Engineer: The target is a bacterial ChrR-like cupin domain-containing protein, possibly just one domain of it. The site is a largely hydrophobic face of beta strands bordered by loops.

Target sequence: MNAISVNVNDMKWSGASGYPTGTEEKVLSMGGGIAPRTTLLRLPPGWKMDSHSHRFTELHYVLEGQVESQGQKYPVGTFRVIPKGVDHGPFGSEAGAIVLVVWCSLAEEAD

Starting minibinder, 70 residues: GSSETIEVEVTIPEGATKEEIRQILERAAGEYTRQVAEQLRKDGYSDEKVENAAAALLAFLLFQIAEFLN

Predicted structure:
């Protein structure tokens, strides 16, 4: 009997490594090579994260709720591209949010 | 086979010109975006939210392709 992973079409929420406790993610695409990594990130009410940067350029699109940073509000429909290596944040989400997050390594593979 | 995540196959022929590569990658970005849109609908988002998110995703991917080929 093989205990290898069963392919499931139902993606599930799980704890999001590298994010504050309580943050969850649903992985829609793992990424790799030129393929982007795509996730839904779920921020609980009261969520806060310190300034940080990433080594990949990211798309953030708010699907539910709101994200806040430095007096700015990013409600549903906000589209942001965060270039690699750029410090961004701190961020919060008083009411909670769901954000579509996409890493694209295509332009960064020359690094 | 069944898939746990969204995947789009890309094959770039040996000797393809930059323009041929661009067209291949842009088609792949469209297919990827459509599959993400399908998953968002499966997750219960309205057509309006899905179409807006898909447009943002496609614009992002097209920009990344342009940067890659520049």
């Amino acid at each position: 009997m093989n205990a290898i992973s069963v392919n499931v079409n139902d993606m599930k929420w799980s704890g999001a490594s590298g994010y504050p406790t309580g943050t969850e993610e649903k992985v829609l695409s793992m990424g790799g090579g030129i393929a982007p990594r795509t996730t839904l990130l779920r921020l609980p009410p009261g969520w806060k994260m310190d300034s940080h940067s990433h080594r990949f350029t990211e798309l953030h699109y708010v699907l539910e709720g709101q994200v806040e940073s430095q007096g700015q509000k990013y409600p549903v429909g906000t589209f942001r591209v965060i270039p690699k290596g750029v410090d961004h944040g701190p961020f919060g989400s008083e009411a909670g949010a769901i954000v579509l997050v996409v890493w694209c390594s295509l332009a960064e593979e020359a690094d | 086979g069944s898939s746990e995540t969204i995947e789009v196959e890309v094959t770039i022929p040996e000797g393809a010109t930059k323009e041929e590569i661009r067209q291949i990658l842009e088609r792949a970005a469209g297919e990827y975006t459509r599959q993400v849109a399908e998953q968002l609908r499966k997750d219960g988002y309205s057509d309006e939210k899905v179409e807006n998110a898909a447009a943002a995703l496609l614009a992002f991917l097209l920009f990344q392709i342009a940067e890659f080929l520049n």

Analyst: All structures and binding effects discussed here are computed, not measured. The binder lays two helices across the site, while its N-terminal loop forms backbone hydrogen bonds with a target strand. Each mutant is built on and compared with the reference, the best design so far.

Engineer: What does A53S, in helix 2, do?

Analyst: It is predicted to impair binding severely, so alanine stays. A53 rests against target Y61, whereas the mutant cannot be placed reliably. Burying a hydroxyl in these hydrophobic surroundings may be costly.

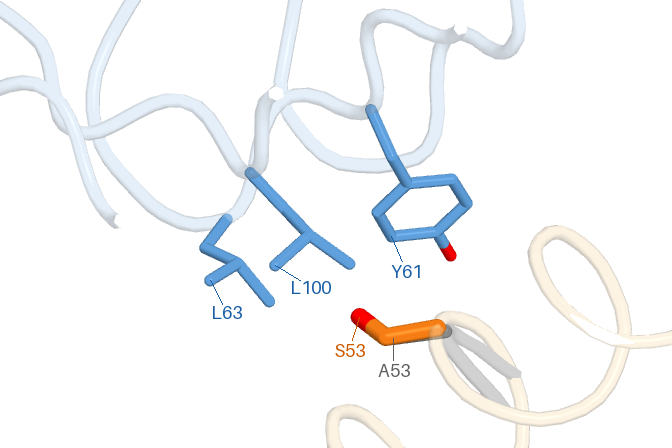
A53S is overlaid on the reference pose, with the old side chain gray, the new one orange, and target Y61, L63 and L100 blue. These views use one predicted model apiece and draw its polar contacts as dashes; a bond that most other predictions lack is treated as absent in the text.

Engineer: And S2E, in the N-terminal loop?

Analyst: Predicted binding is essentially unchanged. Neither side chain holds a steady contact with the target, and although binder Q64 picks up target T57, the replacement is not kept.

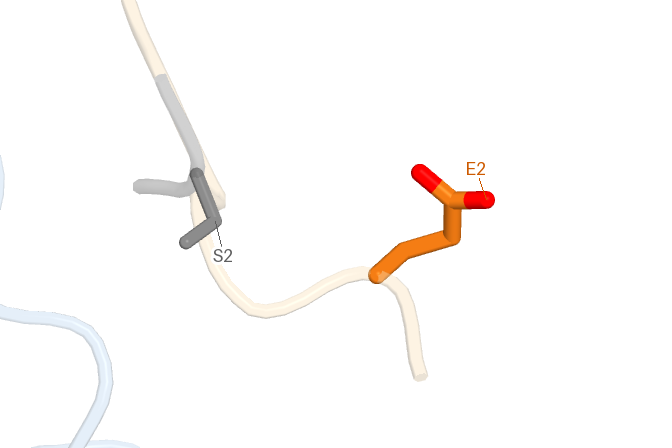
S2E is shown with the reference binder overlaid on the new pose and no target residue nearby.

Engineer: What about Y45F, in the loop between the helices?

Analyst: Predicted binding is improved, and this becomes the reference. Tyrosine lies against target L63 and E64 and hydrogen-bonds to the latter. Phenylalanine gives up that bond but keeps both neighbors and adds target L40 and I98, so the ring probably settles better into the hydrophobic patch without its hydroxyl. Binder V36 also meets target T38, and binder K49 forms a salt bridge with target E64, while binder T5 loses its packing.

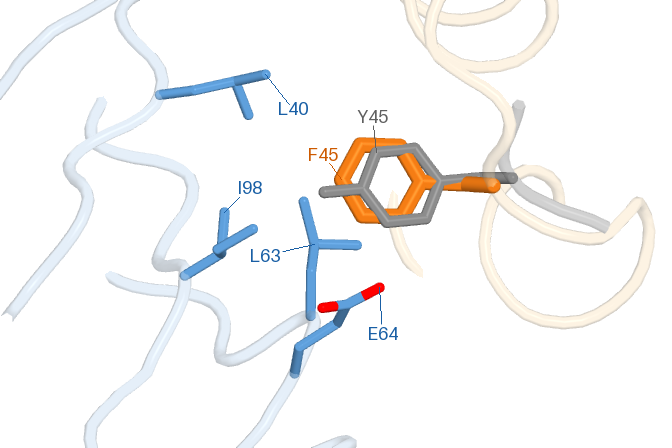
Y45F is shown among target L40, L63, E64 and I98.

Engineer: How does S2N/V36Y/I65V fare, spanning the N-terminus and both helices?

Analyst: It is expected to be a far weaker binder and is dropped. In the reference, V36 touches target T38 and I65 touches target L106, but the mutant has no dependable pose. Tyrosine may crowd the space under helix 1, though no replacement can be blamed individually.

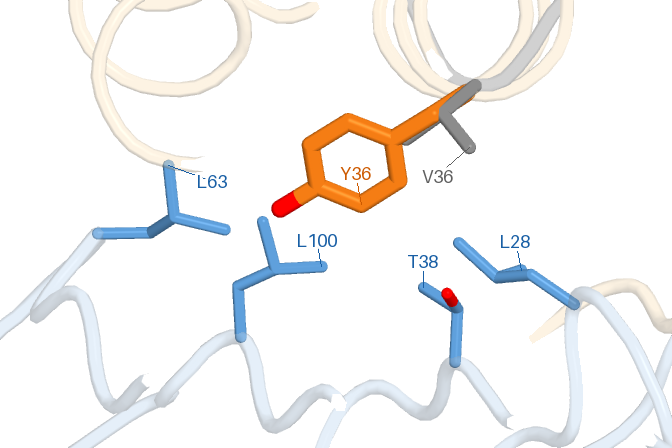
V36Y is overlaid on the reference pose near target L28, T38, L63 and L100.

Engineer: What happens with A56P, in helix 2?

Analyst: Predicted binding is reduced, so A56 remains. Proline keeps alanine's contacts with target Y61 and F79, and binder N52 gains a backbone hydrogen bond to that tyrosine. The cost plausibly lies in the helix, since proline lacks the amide hydrogen needed for helical bonding.

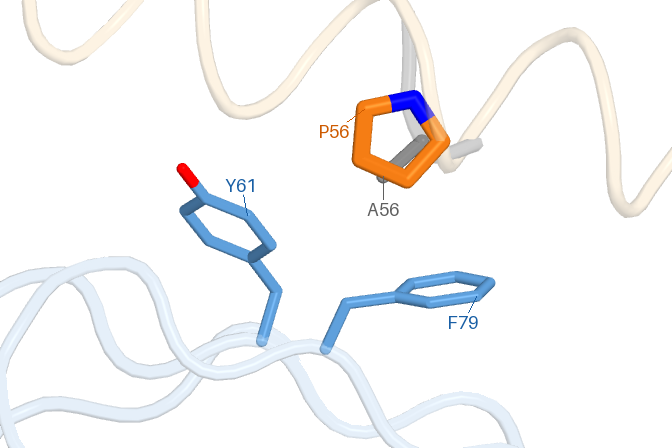
A56P appears beside target Y61 and F79.

Engineer: Take V10Y/Q39I/F68W, in the N-terminal loop, helix 1 and helix 2 respectively.

Analyst: The set is predicted to destabilize the complex and is discarded. Y10 retains target I34 and adds target I4, but I39 loses glutamine's contact with target L28. W68 keeps target L106 and A107 while losing A110, and binder V36 leaves target T38. These losses may outweigh the gains, but the individual effects are unresolved.

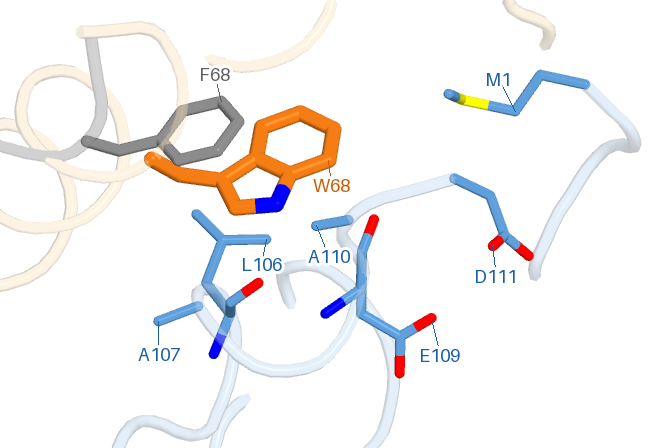
F68W is shown with nearby target residues including L106, A107 and A110.

Engineer: And S2D/Q64L, whose second replacement lies late in helix 2?

Analyst: Predicted binding is reduced, and the reference stands. Position 2 still has no stable partner. Glutamine sits against target C104, which leucine only grazes, while binder F60 loses that cysteine and binder I65 loses target L106. This suggests a looser fit at the end of the helix.

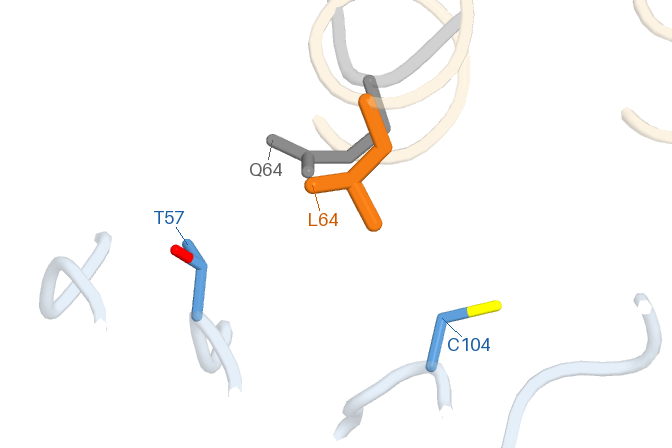
Q64L appears next to target T57 and C104.

Engineer: Back in the middle of the interface, what does A53I do?

Analyst: It is predicted to impair binding and is not adopted. Isoleucine reaches beyond target Y61 to L63 and L100, yet binder V36 loses target T38. The extra bulk may prop the binder away from the strands. Together with serine, this suggests a position suited to something both small and nonpolar.

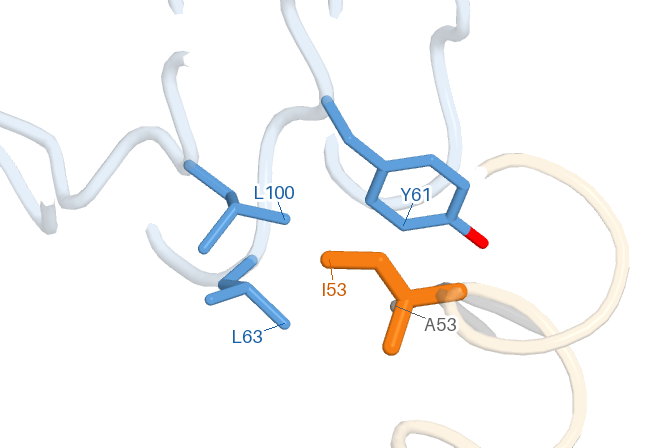
A53I is shown against target Y61, L63 and L100.

Engineer: What about G1A/K49R, at the N-terminus and early in helix 2?

Analyst: Predicted binding is about the same, so neither is taken up here. Position 1 makes no lasting contact either way. Lysine hydrogen-bonds to the backbone of target L63 and pairs with target E64, whereas arginine lies along target L63 and V76. Trading polar bonds for packing appears roughly even.

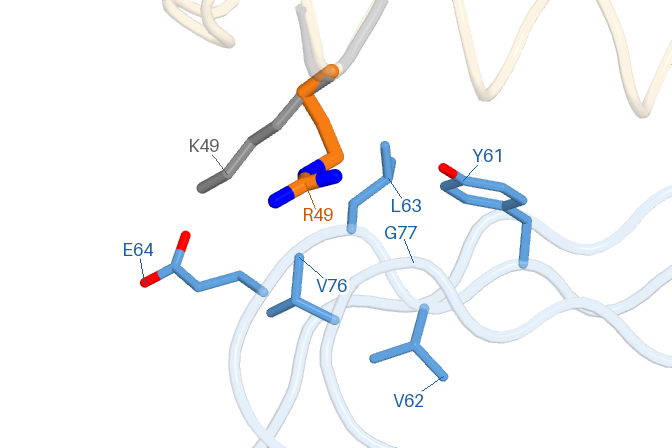
K49R is shown with target residues including L63, E64 and V76.

Engineer: Does the charge reversal E4K, in the N-terminal loop, matter?

Analyst: It leaves predicted binding practically unchanged, and E4 stays. Both side chains merely brush target M11, so charge here seems to count for little.

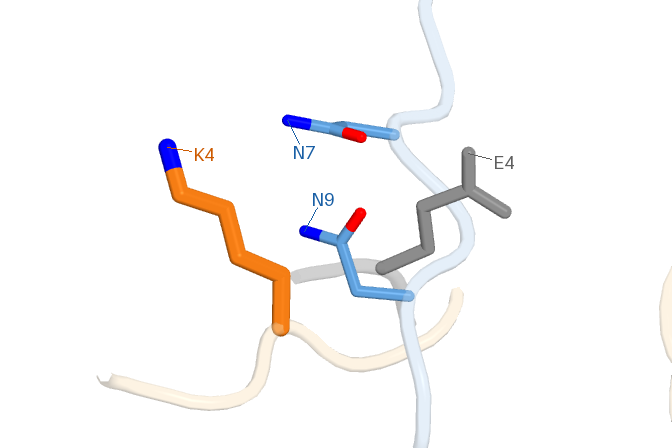
E4K appears near target N7 and N9.

Engineer: How about E4D/Y32W, which also alters helix 1?

Analyst: The pair is predicted to destabilize the complex greatly and is rejected. Y32 nestles against target S29 and P36, hydrogen-bonding to S29, T38 and the P36 backbone. No trustworthy pose emerges for the mutant. Tryptophan may be too large for that niche, although its effect is not separated from that of E4D.

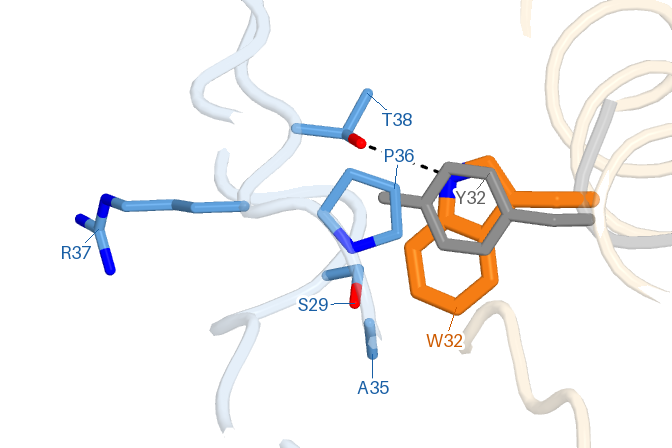
Y32W is overlaid on the reference pose near target S29, P36 and T38.

Engineer: What does T5L/Y32H/K49R give, across the N-terminal loop and both helices?

Analyst: It is expected to be a stronger binder, and all three replacements enter the reference. Where threonine only skims the target, L5 makes hydrophobic contact with target V27 and M30. The compact H32 loses target S29 but preserves packing with P36 and the hydrogen bond to T38. R49 gives up the salt bridge, keeps the backbone bond to target L63, and lies against target L63 and V76. Since K49R looks neutral alongside G1A, the gain may come from the other two, but neither is isolated.

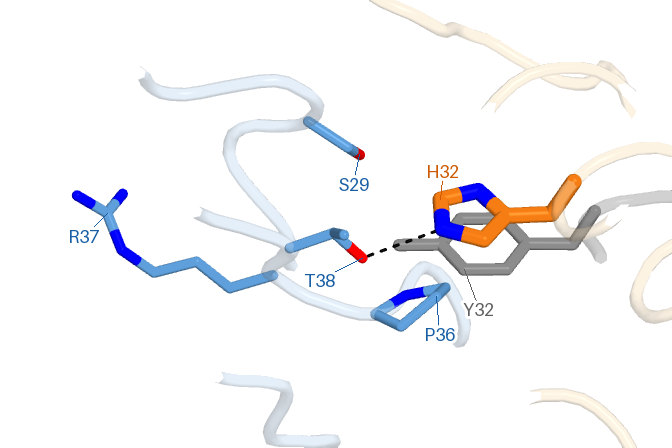
Y32H is shown with target S29, P36, R37 and T38.

Engineer: And D43T/R49E, on either side of the loop between the helices?

Analyst: Predicted binding is reduced, so both are set aside. The salt bridge from D43 to target K26 becomes a hydrogen bond, and E49 hardly reaches target L63, losing arginine's packing and backbone bond. Glutamate might also be repelled by target E64.

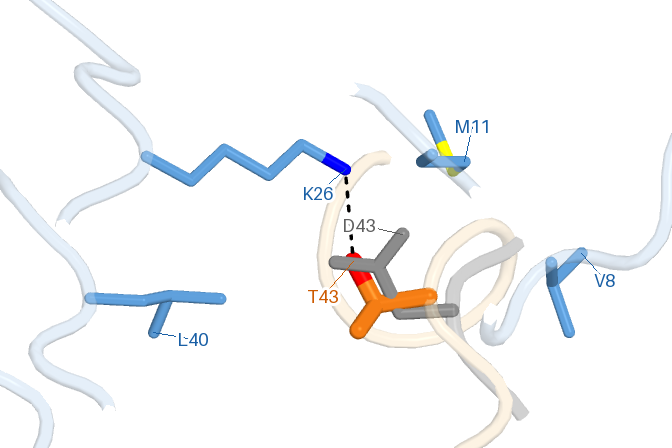
D43T appears with target V8, M11, K26 and L40.

Engineer: In the same region, what does D43N/F45T do?

Analyst: It is predicted to impair binding sharply, and the reference holds. The mutant's placement is too uncertain to read contacts from. Asparagine removes the charge that pairs with target K26, and threonine removes the ring covering target L63 and I98. Either loss, or both, could be responsible.

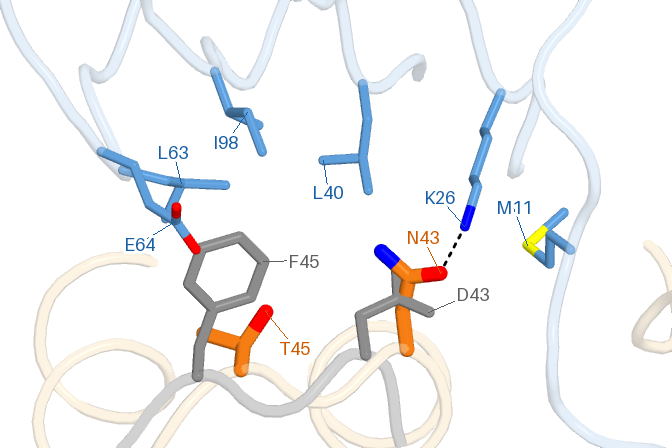
D43N/F45T is shown with target residues including K26, L63 and I98.

Engineer: What about N52G/F68Y, both in helix 2?

Analyst: This pair is predicted to stabilize the complex and is carried forward. Position 52 still only grazes target Y61, and the ring at 68 still rests on target L106. The new feature is a backbone hydrogen bond from binder A53 to target Y61. Glycine may allow a closer approach, but the credit cannot be divided.

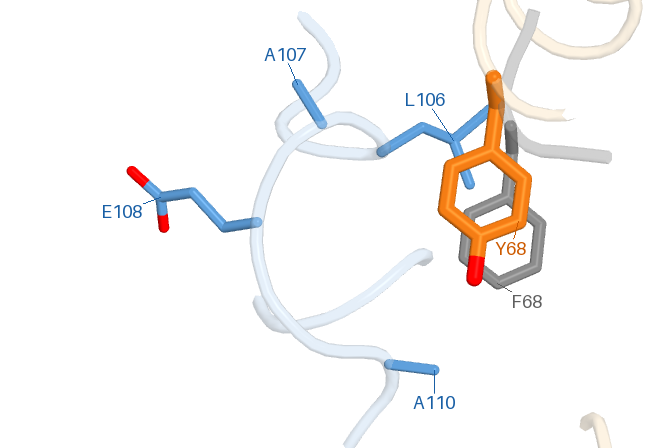
F68Y appears beside target L106, A107, E108 and A110.

Engineer: How does Q35L/D43E, in helix 1, compare?

Analyst: Predicted binding is effectively unchanged, so the reference is retained. Neither residue at 35 engages the target steadily. E43 exchanges packing against target M11 for K26 and L40 while preserving the K26 salt bridge, which suggests that charge matters more than length here.

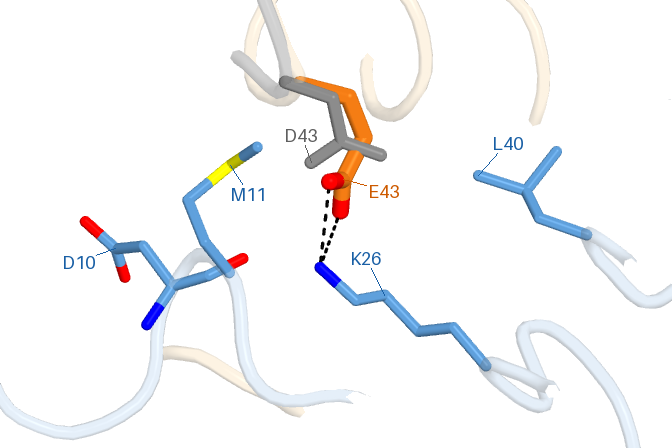
D43E is shown with target D10, M11, K26 and L40.

Engineer: And I65W, toward the end of helix 2?

Analyst: That mutant is expected to be a weaker binder, and I65 stays. Isoleucine lightly touches target L106, while tryptophan makes only glancing contacts with target I34, P36 and C104. Binder V36 loses target T38, so the large ring may shift the binder without finding a snug fit.

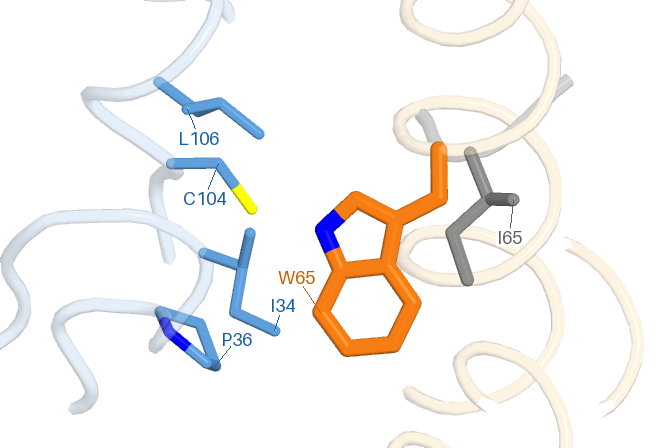
I65W appears among target I34, P36, C104 and L106.

Engineer: Which design comes out best overall?

Analyst: The one carrying T5L/Y32H/Y45F/K49R/N52G/F68Y. It is predicted to bind far better than the starting design, with a confidently modelled interface.

Final sequence: GSSELIEVEVTIPEGATKEEIRQILERAAGEHTRQVAEQLRKDGFSDERVEGAAAALLAFLLFQIAEYLN

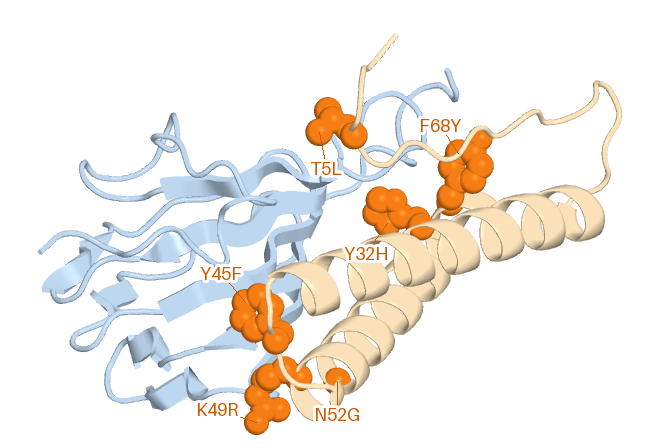
The final complex has the target in pale blue and the binder in pale orange, with side chains that differ from the start as orange spheres.

Engineer: So what does this target want from a binder?

Analyst: The predictions favor close hydrophobic coverage of its strands. Binder F45 covers target L63 and I98, and the small A53 and A56 fit against target Y61. Binder L57 and F60, never varied here, lie over target L59 and V102.

Around that core, the favored design has an acidic residue at 43 for target K26, a compact hydrogen-bonding ring at 32 for target P36 and T38, and a long basic side chain at 49 beside target L63. Binder I6 pairs its backbone with target L28, leucine at 5 reaches target V27 and M30, and an aromatic ring at 68 meets target L106.

The predictions argue against polarity or bulk at 53, proline at 56 and tryptophan at 65. Less certainly, because the evidence comes from combined replacements, they also disfavor larger rings at 32 and 68, tyrosine at 36, leucine at 64, an acid at 49, and losing the charge at 43 or the ring at 45.